A lone tryptophan stands out among the many lysines and glutamates of a largely helical site on a DUF922 domain-containing protein from Flavobacteriaceae. The binder is a 112-residue nanobody. No experiment underlies the structures or binding outcomes described here; all are computed predictions.

Target sequence: MQKWSIILVFLLLLGSKEEEFIEWSEDRKLTWADFKGDPDYDTDAAATTASGISYKLSAGITGDKVNLKCEVKTYFYPQSSWYKKELSDSIVLSHEQLHFDITELHARKLRKRIEEGSFTADVKAEVRAIYAEVNDALRLKQRAYDNATDFSRDHPKQREWGILIKKELSEFENYQ

Starting nanobody: EVQLVESGGGLVQAGGSLRLSCVASGITSNLYGMAWYRQPPGNERDWVATILESLGVHADSVKGRFTVSRDNAKNTLYLQMNSLEPEDTATYYCWDDRNMIWGQGTLVTVSS

A model of the two together, with the target as the first chain:
């Protein structure tokens, strides 16, 4: 007995999956127009920044040497990022921008680890392990930021974290 | 390689004080971008404090009770913990943010 009609219904539910992204840059700050997702009213959060680190890896082996090229990008995802208009102002926007900046900071840490690392023929797995470590560090830092600032509501802490992240980015300016 | 060794944990009565130390060794002696995290039993690691150059930033839960500091001559990061509460019970980790390196942790137990 064939389950033919279920397969067709499943394909229709998948829809289009192409996702827009904005690459991080010093000169391109987020605006509320970039936050295109549907707000999640099951949470008290005023806004959410969806961002992540992506990499492309190519490697060649010449004798004993691994020739590695790794491009690391920091992306903001408009369709997965949202805000509640009634709860969001310029302070909340700067809070969301700093979330994106923290993701760039960790992309710079990844670039540093890859540039300074020594790799074997198992380079794909070795880079994947570093990427996992960087994402773990990123998650912890993002949570520390929200807890410290009470999700932007603690204005002195918001300013302190802004200064901290700016200095940390400057520390990694060579890995931009 | 940078290596981090924490010390100074132990059992202390509520209201007491401890000073944690984190000695850094390796190819650099720069304590730039260092932090303390703690992991309460059965929970995830939580941020406690960060120091970058002379700028110290502390979590609200420890503000006014804990102070992060450093001694560059000794390559040592400190966490002075005063007015300890049972909720401060955790394994405390030194974190080198620049190199993304954890110490092994030191256990602090605060009895009521």
């Amino acid at each position: 007995m064939q389950k033919w009609s279920i397969i067709l219904v499943f394909l229709l539910l998948l829809g289009s999956k192409e996702e827009e992204f904005i690459e991080w840059s010093e000169d391109r700050k987020l605006t509320w127009a970039d936050f295109k997702g549907d707000p999640d009213y099951d949470t008290d959060a005023a806004a959410t920044t969806a961002s992540g680190i992506s990499y492309k890896l190519s490697a060649g082996i010449t004798g004993d040497k691994v020739n590695l090229k790794c491009e690391v990008k920091t992306y903001f995802y408009p369709q997965s990022s949202w805000y509640k208009k009634e709860l969001s102002d310029s302070i909340v926007l700067s809070h969301e921008q700093l979330h994106f900046d923290i993701t760039e900071l960790h992309a710079r840490k990844l670039r540093k680890r890859i540039e300074e690392g020594s790799f074997t023929a198992d380079v794909k797995a070795e880079v994947r392990a570093i990427y996992a470590e960087v994402n773990d560090a990123l998650r912890l830092k993002q949570r520390a930021y929200d807890n410290a600032t009470d999700f932007s509501r603690d204005h002195p802490k918001q300013r302190e974290w802004g200064i901290l992240i700016k200095k940390e980015l400057s520390e990694f300016e060579n890995y931009q | 390689e940078v290596q981090l060794v924490e010390s100074g944990g132990g059992l202390v009565q509520a209201g007491g004080s401890l000073r944690l130390s984190c000695v850094a060794s390796g190819i650099t002696s720069n304590l730039y971008g260092m932090a303390w995290y703690r992991q309460p039993p059965g929970n995830e690691r939580d941020w406690v404090a960060t120091i970058l150059e002379s700028l110290g930033v502390h979590a609200d839960s420890v503000k006014g009770r804990f102070t992060v500091s450093r001694d560059n001559a000794k390559n040592t990061l400190y966490l002075q913990m005063n007015s300890l509460e049972p909720e401060d019970t955790a394994t405390y980790y030194c974190w080198d943010d620049r190199n993304m390196i954890w110490g092994q942790g030191t256990l602090v137990t605060v009895s009521s």

Numbering is sequential along each chain, without an antibody scheme. At the start, the nanobody's framework residue W47 rests against that tryptophan, target W161. CDR1 reaches target E171, CDR2 touches target E160 and L164, and D97 in CDR3 forms salt bridges with target K109 and K141. All substitutions are in the nanobody. Each variant is built on and compared with the incumbent, the best design so far, and is carried forward only where stated.

## Variant 1

Y32L+D97T+R98K gives a large predicted loss, and no reliable complex is modelled. In the incumbent, Y32 and R98 both contact target E171, while D97 pairs with target K109 and K141. Removing the aspartate's charge is a plausible cause, but the substitutions cannot be separated.

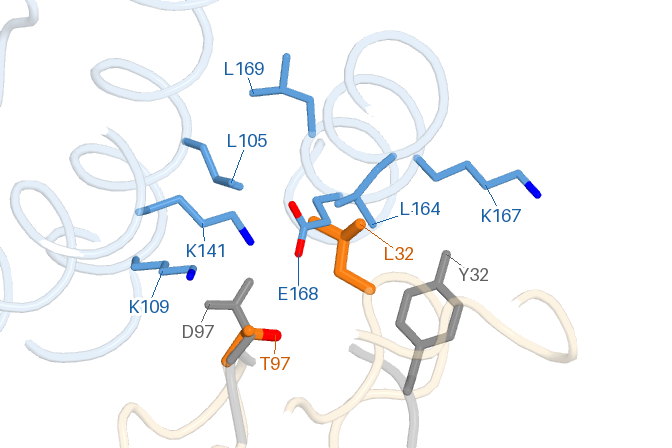
D97T and Y32L, laid onto the earlier design's pose near target K109, K141 and E168, with old side chains gray, new ones orange and target residues blue. In every panel, a dashed line is a polar contact in that particular model; some don't hold up in repeat predictions, and the text doesn't count them.

## Variant 2

V57S leaves predicted binding essentially unchanged. This CDR2 position trades packing against target E160 for packing against K157. Elsewhere, Y32 gains a hydrogen bond to target E171 and E53 a salt bridge to target K167, without net benefit.

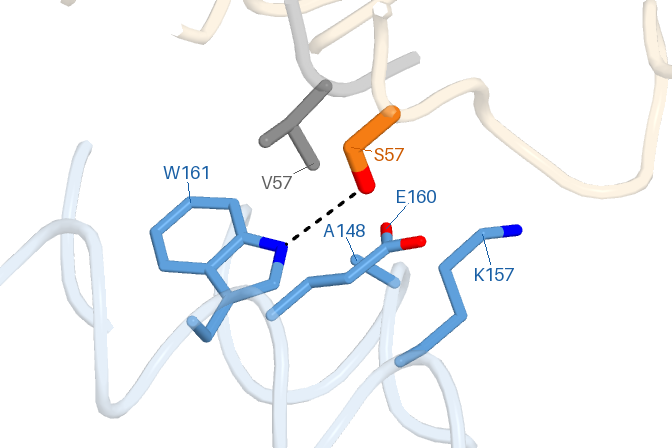
V57S beside target K157, E160 and W161.

## Variant 3

With V57L, predicted binding is greatly improved. Where valine touched target E160, leucine packs against K157 and W161. Its extra reach probably lets it bury nonpolar surface against the indole ring and the lysine's aliphatic stem. This variant becomes the incumbent.

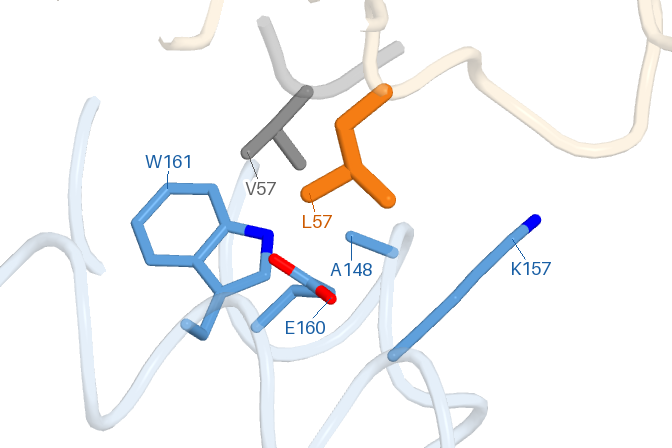
V57L with target A148, K157, E160 and W161.

## Variant 4

T28G+Y32I+E53G produces a large predicted loss. Y32 in CDR1, which in the incumbent lies against target L164 and K167, becomes an isoleucine that only grazes E171. Position 53 loses its faint contact with target K167, and position 28 has no stable contact either way. Lost packing or glycine-induced loop flexibility could be responsible.

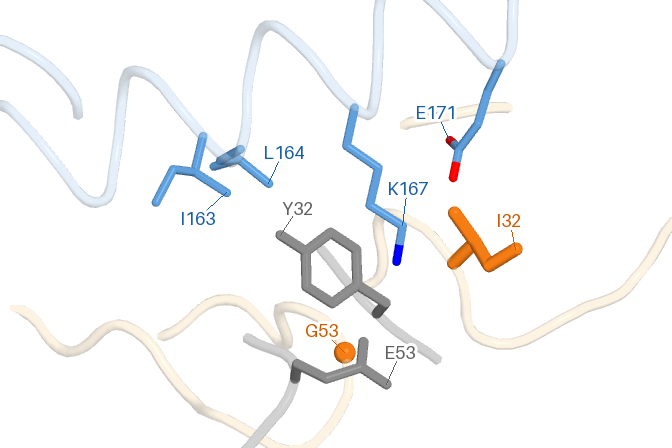
Y32I and E53G near target L164, K167 and E171.

## Variant 5

L57W sharply reduces predicted binding. Leucine's fit against target K157 and W161 gives way to a model with no dependable binding arrangement. The rigid double ring may be too large for this space.

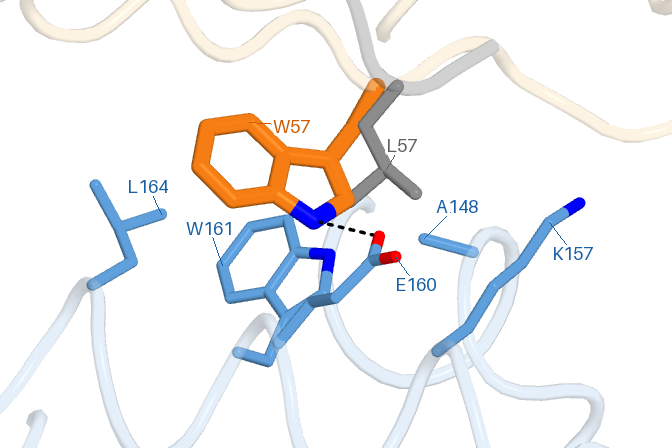
L57W among target K157, E160, W161 and L164.

## Variant 6

Y32W makes no appreciable difference to predicted binding. Tryptophan keeps tyrosine's contacts with target L164 and K167 and extends to E168. The larger ring is accommodated, but covering more of this charged surface apparently adds little.

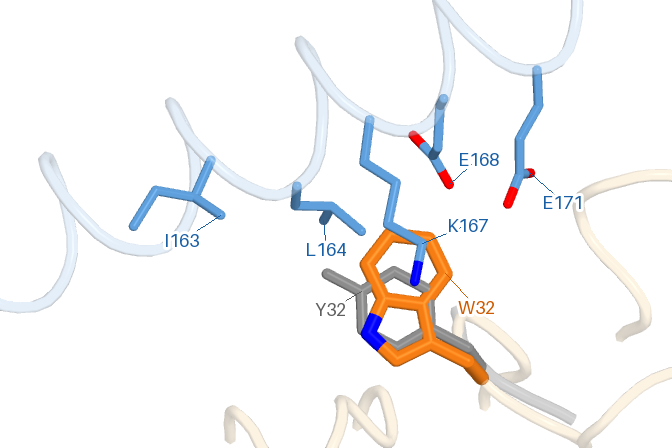
Y32W against target L164, K167 and E168.

## Variant 7

G33T brings a predicted gain. Glycine in CDR1 only brushed target L164 and E168, whereas threonine packs against E168 and hydrogen-bonds to it. A neutral donor for that carboxylate is a likely source of the benefit. Nearby, T50 picks up target L164 and L52 picks up target K167, which Y32 releases. G33T joins V57L in the incumbent.

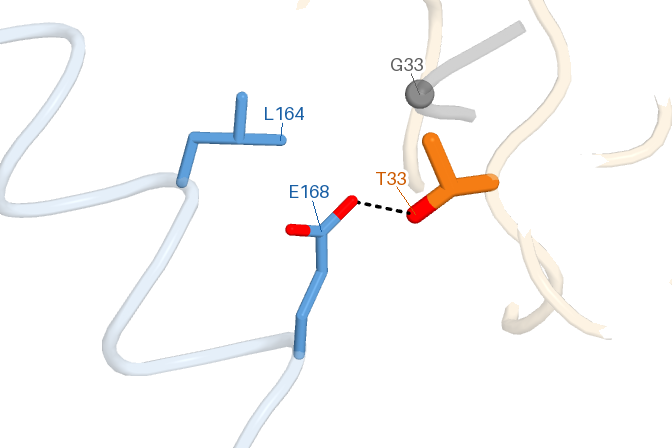
G33T next to target L164 and E168.

## Variant 8

Predicted binding is improved by Y32I+R98T+N99R. Position 32 now has no stable contact as either residue. In CDR3, R98 had come to lie near the like-charged target K112, and threonine removes that pairing while still packing against target F172. Position 99 exchanges a hydrogen bond to target K112 for a glancing contact with R113.

Relief of charge repulsion may contribute, although no substitution is isolated. All three enter the incumbent. Y32I also appeared in variant 4, so its effect cannot be read from either combination alone.

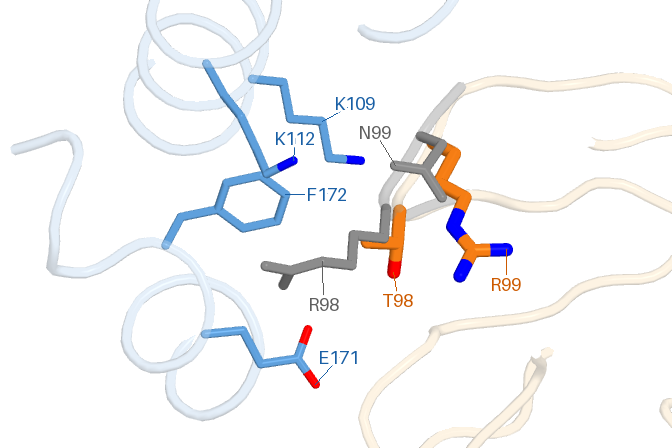
R98T and N99R near target K109, K112 and F172.

## Variant 9

N30Q is neutral for predicted binding. Neither amide makes a lasting contact with the target, so lengthening this CDR1 side chain appears to leave the interface alone.

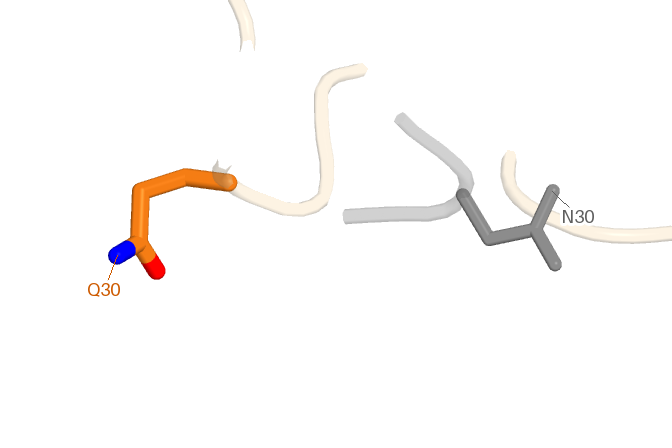
N30Q, with the old binder laid onto the new pose and no target residue close enough to draw.

## Variant 10

L57Y causes a large predicted loss. The incumbent's leucine packs against target E160, W161 and L164, but tyrosine retains only L164. T50 and L55 also lose their packing on target L164, and T33 its packing on target E168. As with tryptophan, a bulky ring here seems to disturb the surrounding fit.

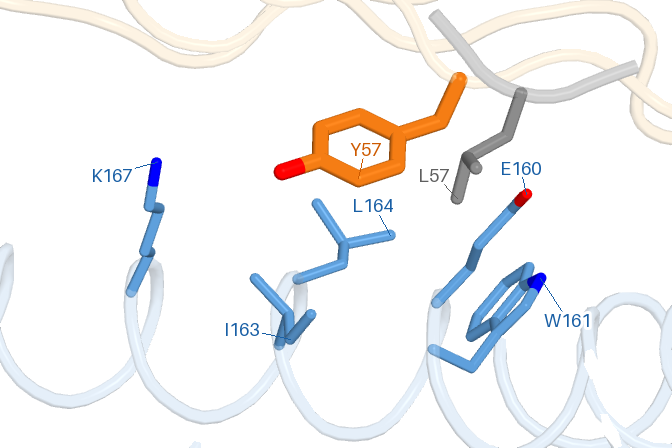
L57Y near target E160, W161 and L164.

## Variant 11

For I32Y+D97Y+T98Q, predicted binding is greatly reduced, and the model finds no convincing complex. Restoring Y32 returns a residue tolerated earlier. The other substitutions replace T98, which touched target F172, and the D97 carboxylate that paired with target K109 and K141. Suspicion again falls on position 97, without proof.

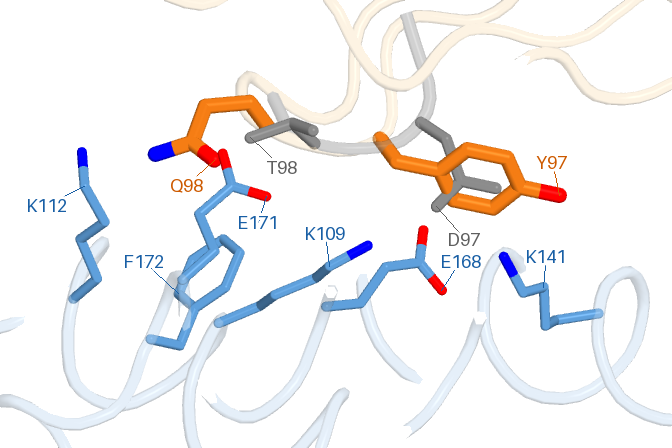
D97Y and T98Q near target K109, K141 and F172.

## Variant 12

L57F+D97L+R99T results in a large predicted loss, with no trustworthy placement on the target. R99 had only skimmed target R113, so the other changes are likelier causes. One puts a ring where leucine fitted against target W161, and the other removes the charge facing target K109 and K141. Either might suffice.

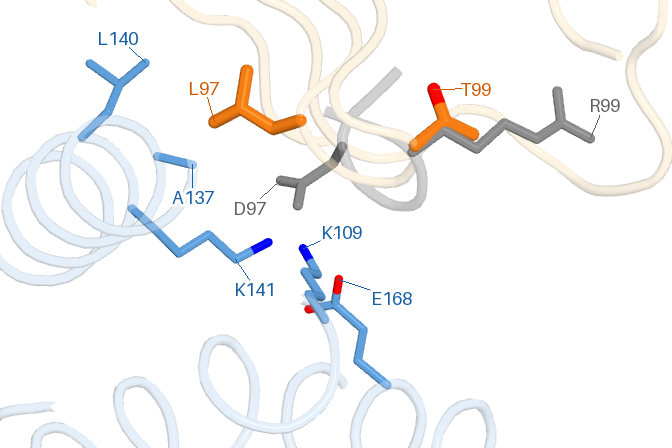
D97L and R99T near target K109, A137 and K141.

## Variant 13

Predicted binding is unchanged by L31H. Leucine in CDR1 scarcely reached target E171, while histidine packs against it and forms a hydrogen bond. At this apparently peripheral spot, the bond may merely replace one to water.

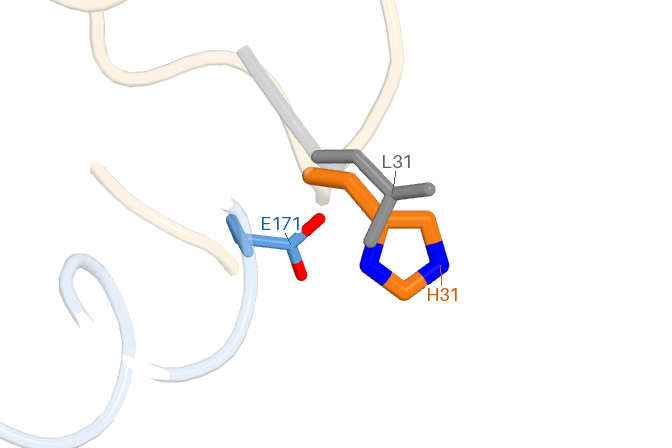
L31H beside target E171.

## Variant 14

T33N holds predicted binding level. Asparagine preserves the hydrogen bond to target E168 but not threonine's packing against it, and several CDR2 contacts rearrange. That both residues perform alike suggests the shared hydrogen bond is the useful feature.

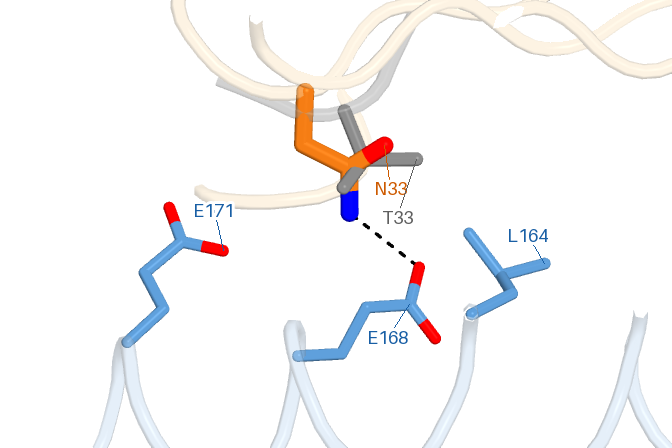
T33N with target L164, E168 and E171.

## Variant 15

L31Y yields neither a predicted gain nor a loss. Tyrosine turns leucine's marginal contact with target E171 into steady packing. As with histidine, closer contact with this glutamate seems to count for little.

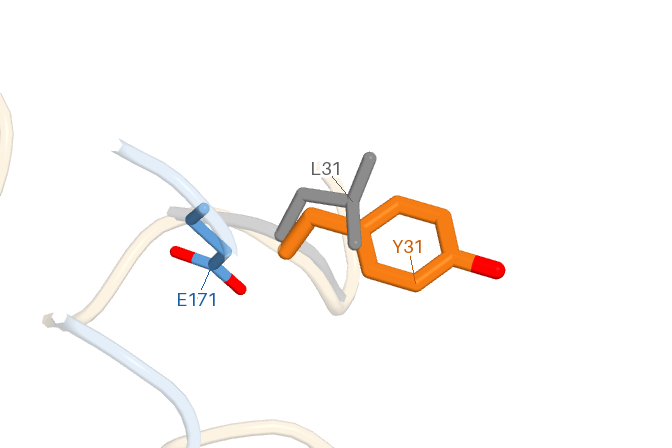
L31Y beside target E171.

## Variant 16

With H58N, predicted binding stays about the same. Histidine in CDR2 only grazed target K157, and the variant forms a backbone hydrogen bond with it. The added bond brings no evident advantage.

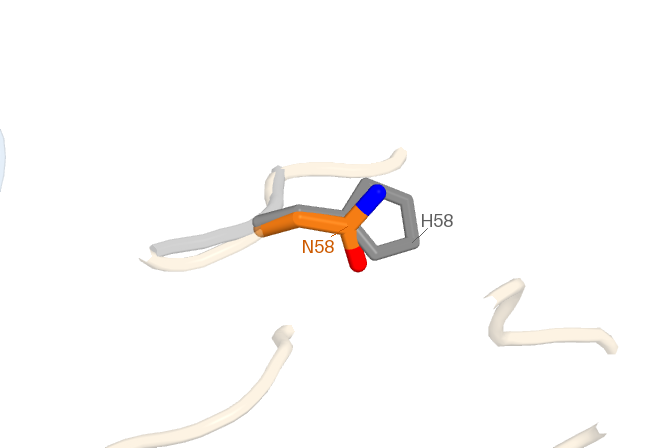
H58N, with no target residue close enough to draw.

## Variant 17

R99W leads to a large predicted loss. Arginine's faint contact with target R113 becomes an equally faint one with K112, which does not explain the outcome. An indirect shift is possible, since T98 loses its packing on target F172, L55 on target L164 and E53 on target K167.

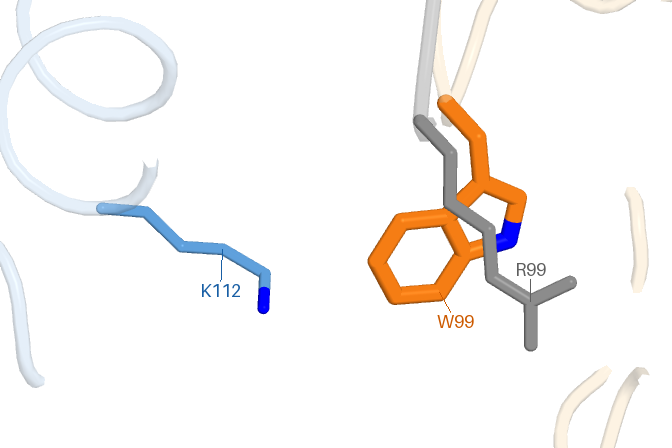
R99W near target K112.

## The final design

The best design overall is variant 8, which carries Y32I+G33T+V57L+R98T+N99R. Its predicted binding is greatly improved over the start, and its interface is modelled with confidence.

Final nanobody: EVQLVESGGGLVQAGGSLRLSCVASGITSNLITMAWYRQPPGNERDWVATILESLGLHADSVKGRFTVSRDNAKNTLYLQMNSLEPEDTATYYCWDDTRMIWGQGTLVTVSS

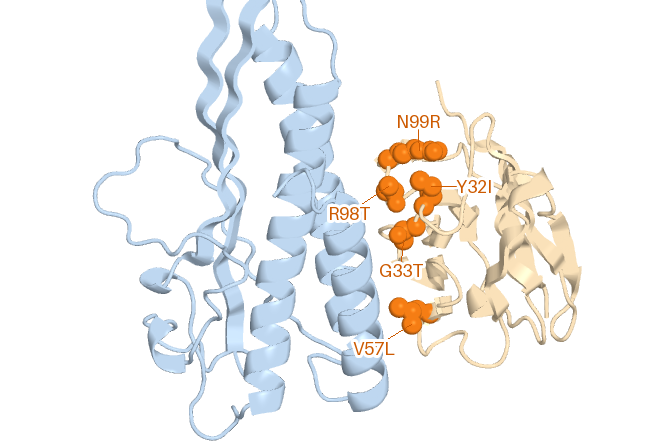
The whole final complex, with the target pale blue, the binder pale orange and side chains that differ from the start as orange spheres.

## What the predictions favor

The clearest preference is at binder position 57, where the predictions favor leucine against target E160, W161 and L164. Valine and serine do less well, and tryptophan and tyrosine should be avoided. Position 33 favors a small neutral hydrogen-bond donor, threonine or asparagine, facing target E168.

In CDR3, the cautious choice is to keep D97 paired with target K109 and K141. Every variant replacing it has a large predicted loss, though each carries other substitutions. Threonine at position 98 maintains contact with target F172 without placing a positive charge beside K112, and tryptophan is disfavored at position 99. The single substitutions tried at positions 30, 31, 32 and 58 offer no predicted gain.

The rest of the modelled interface relies largely on residues never varied. Binder W47 covers target A144, A148 and W161, while binder Y37 and W102 meet target L140, and binder W95 and M100 meet target A137. Binder E44 and D46 pair with target R143. The predictions thus favor a nonpolar face of closely fitting side chains, with acidic partners for the target's basic residues.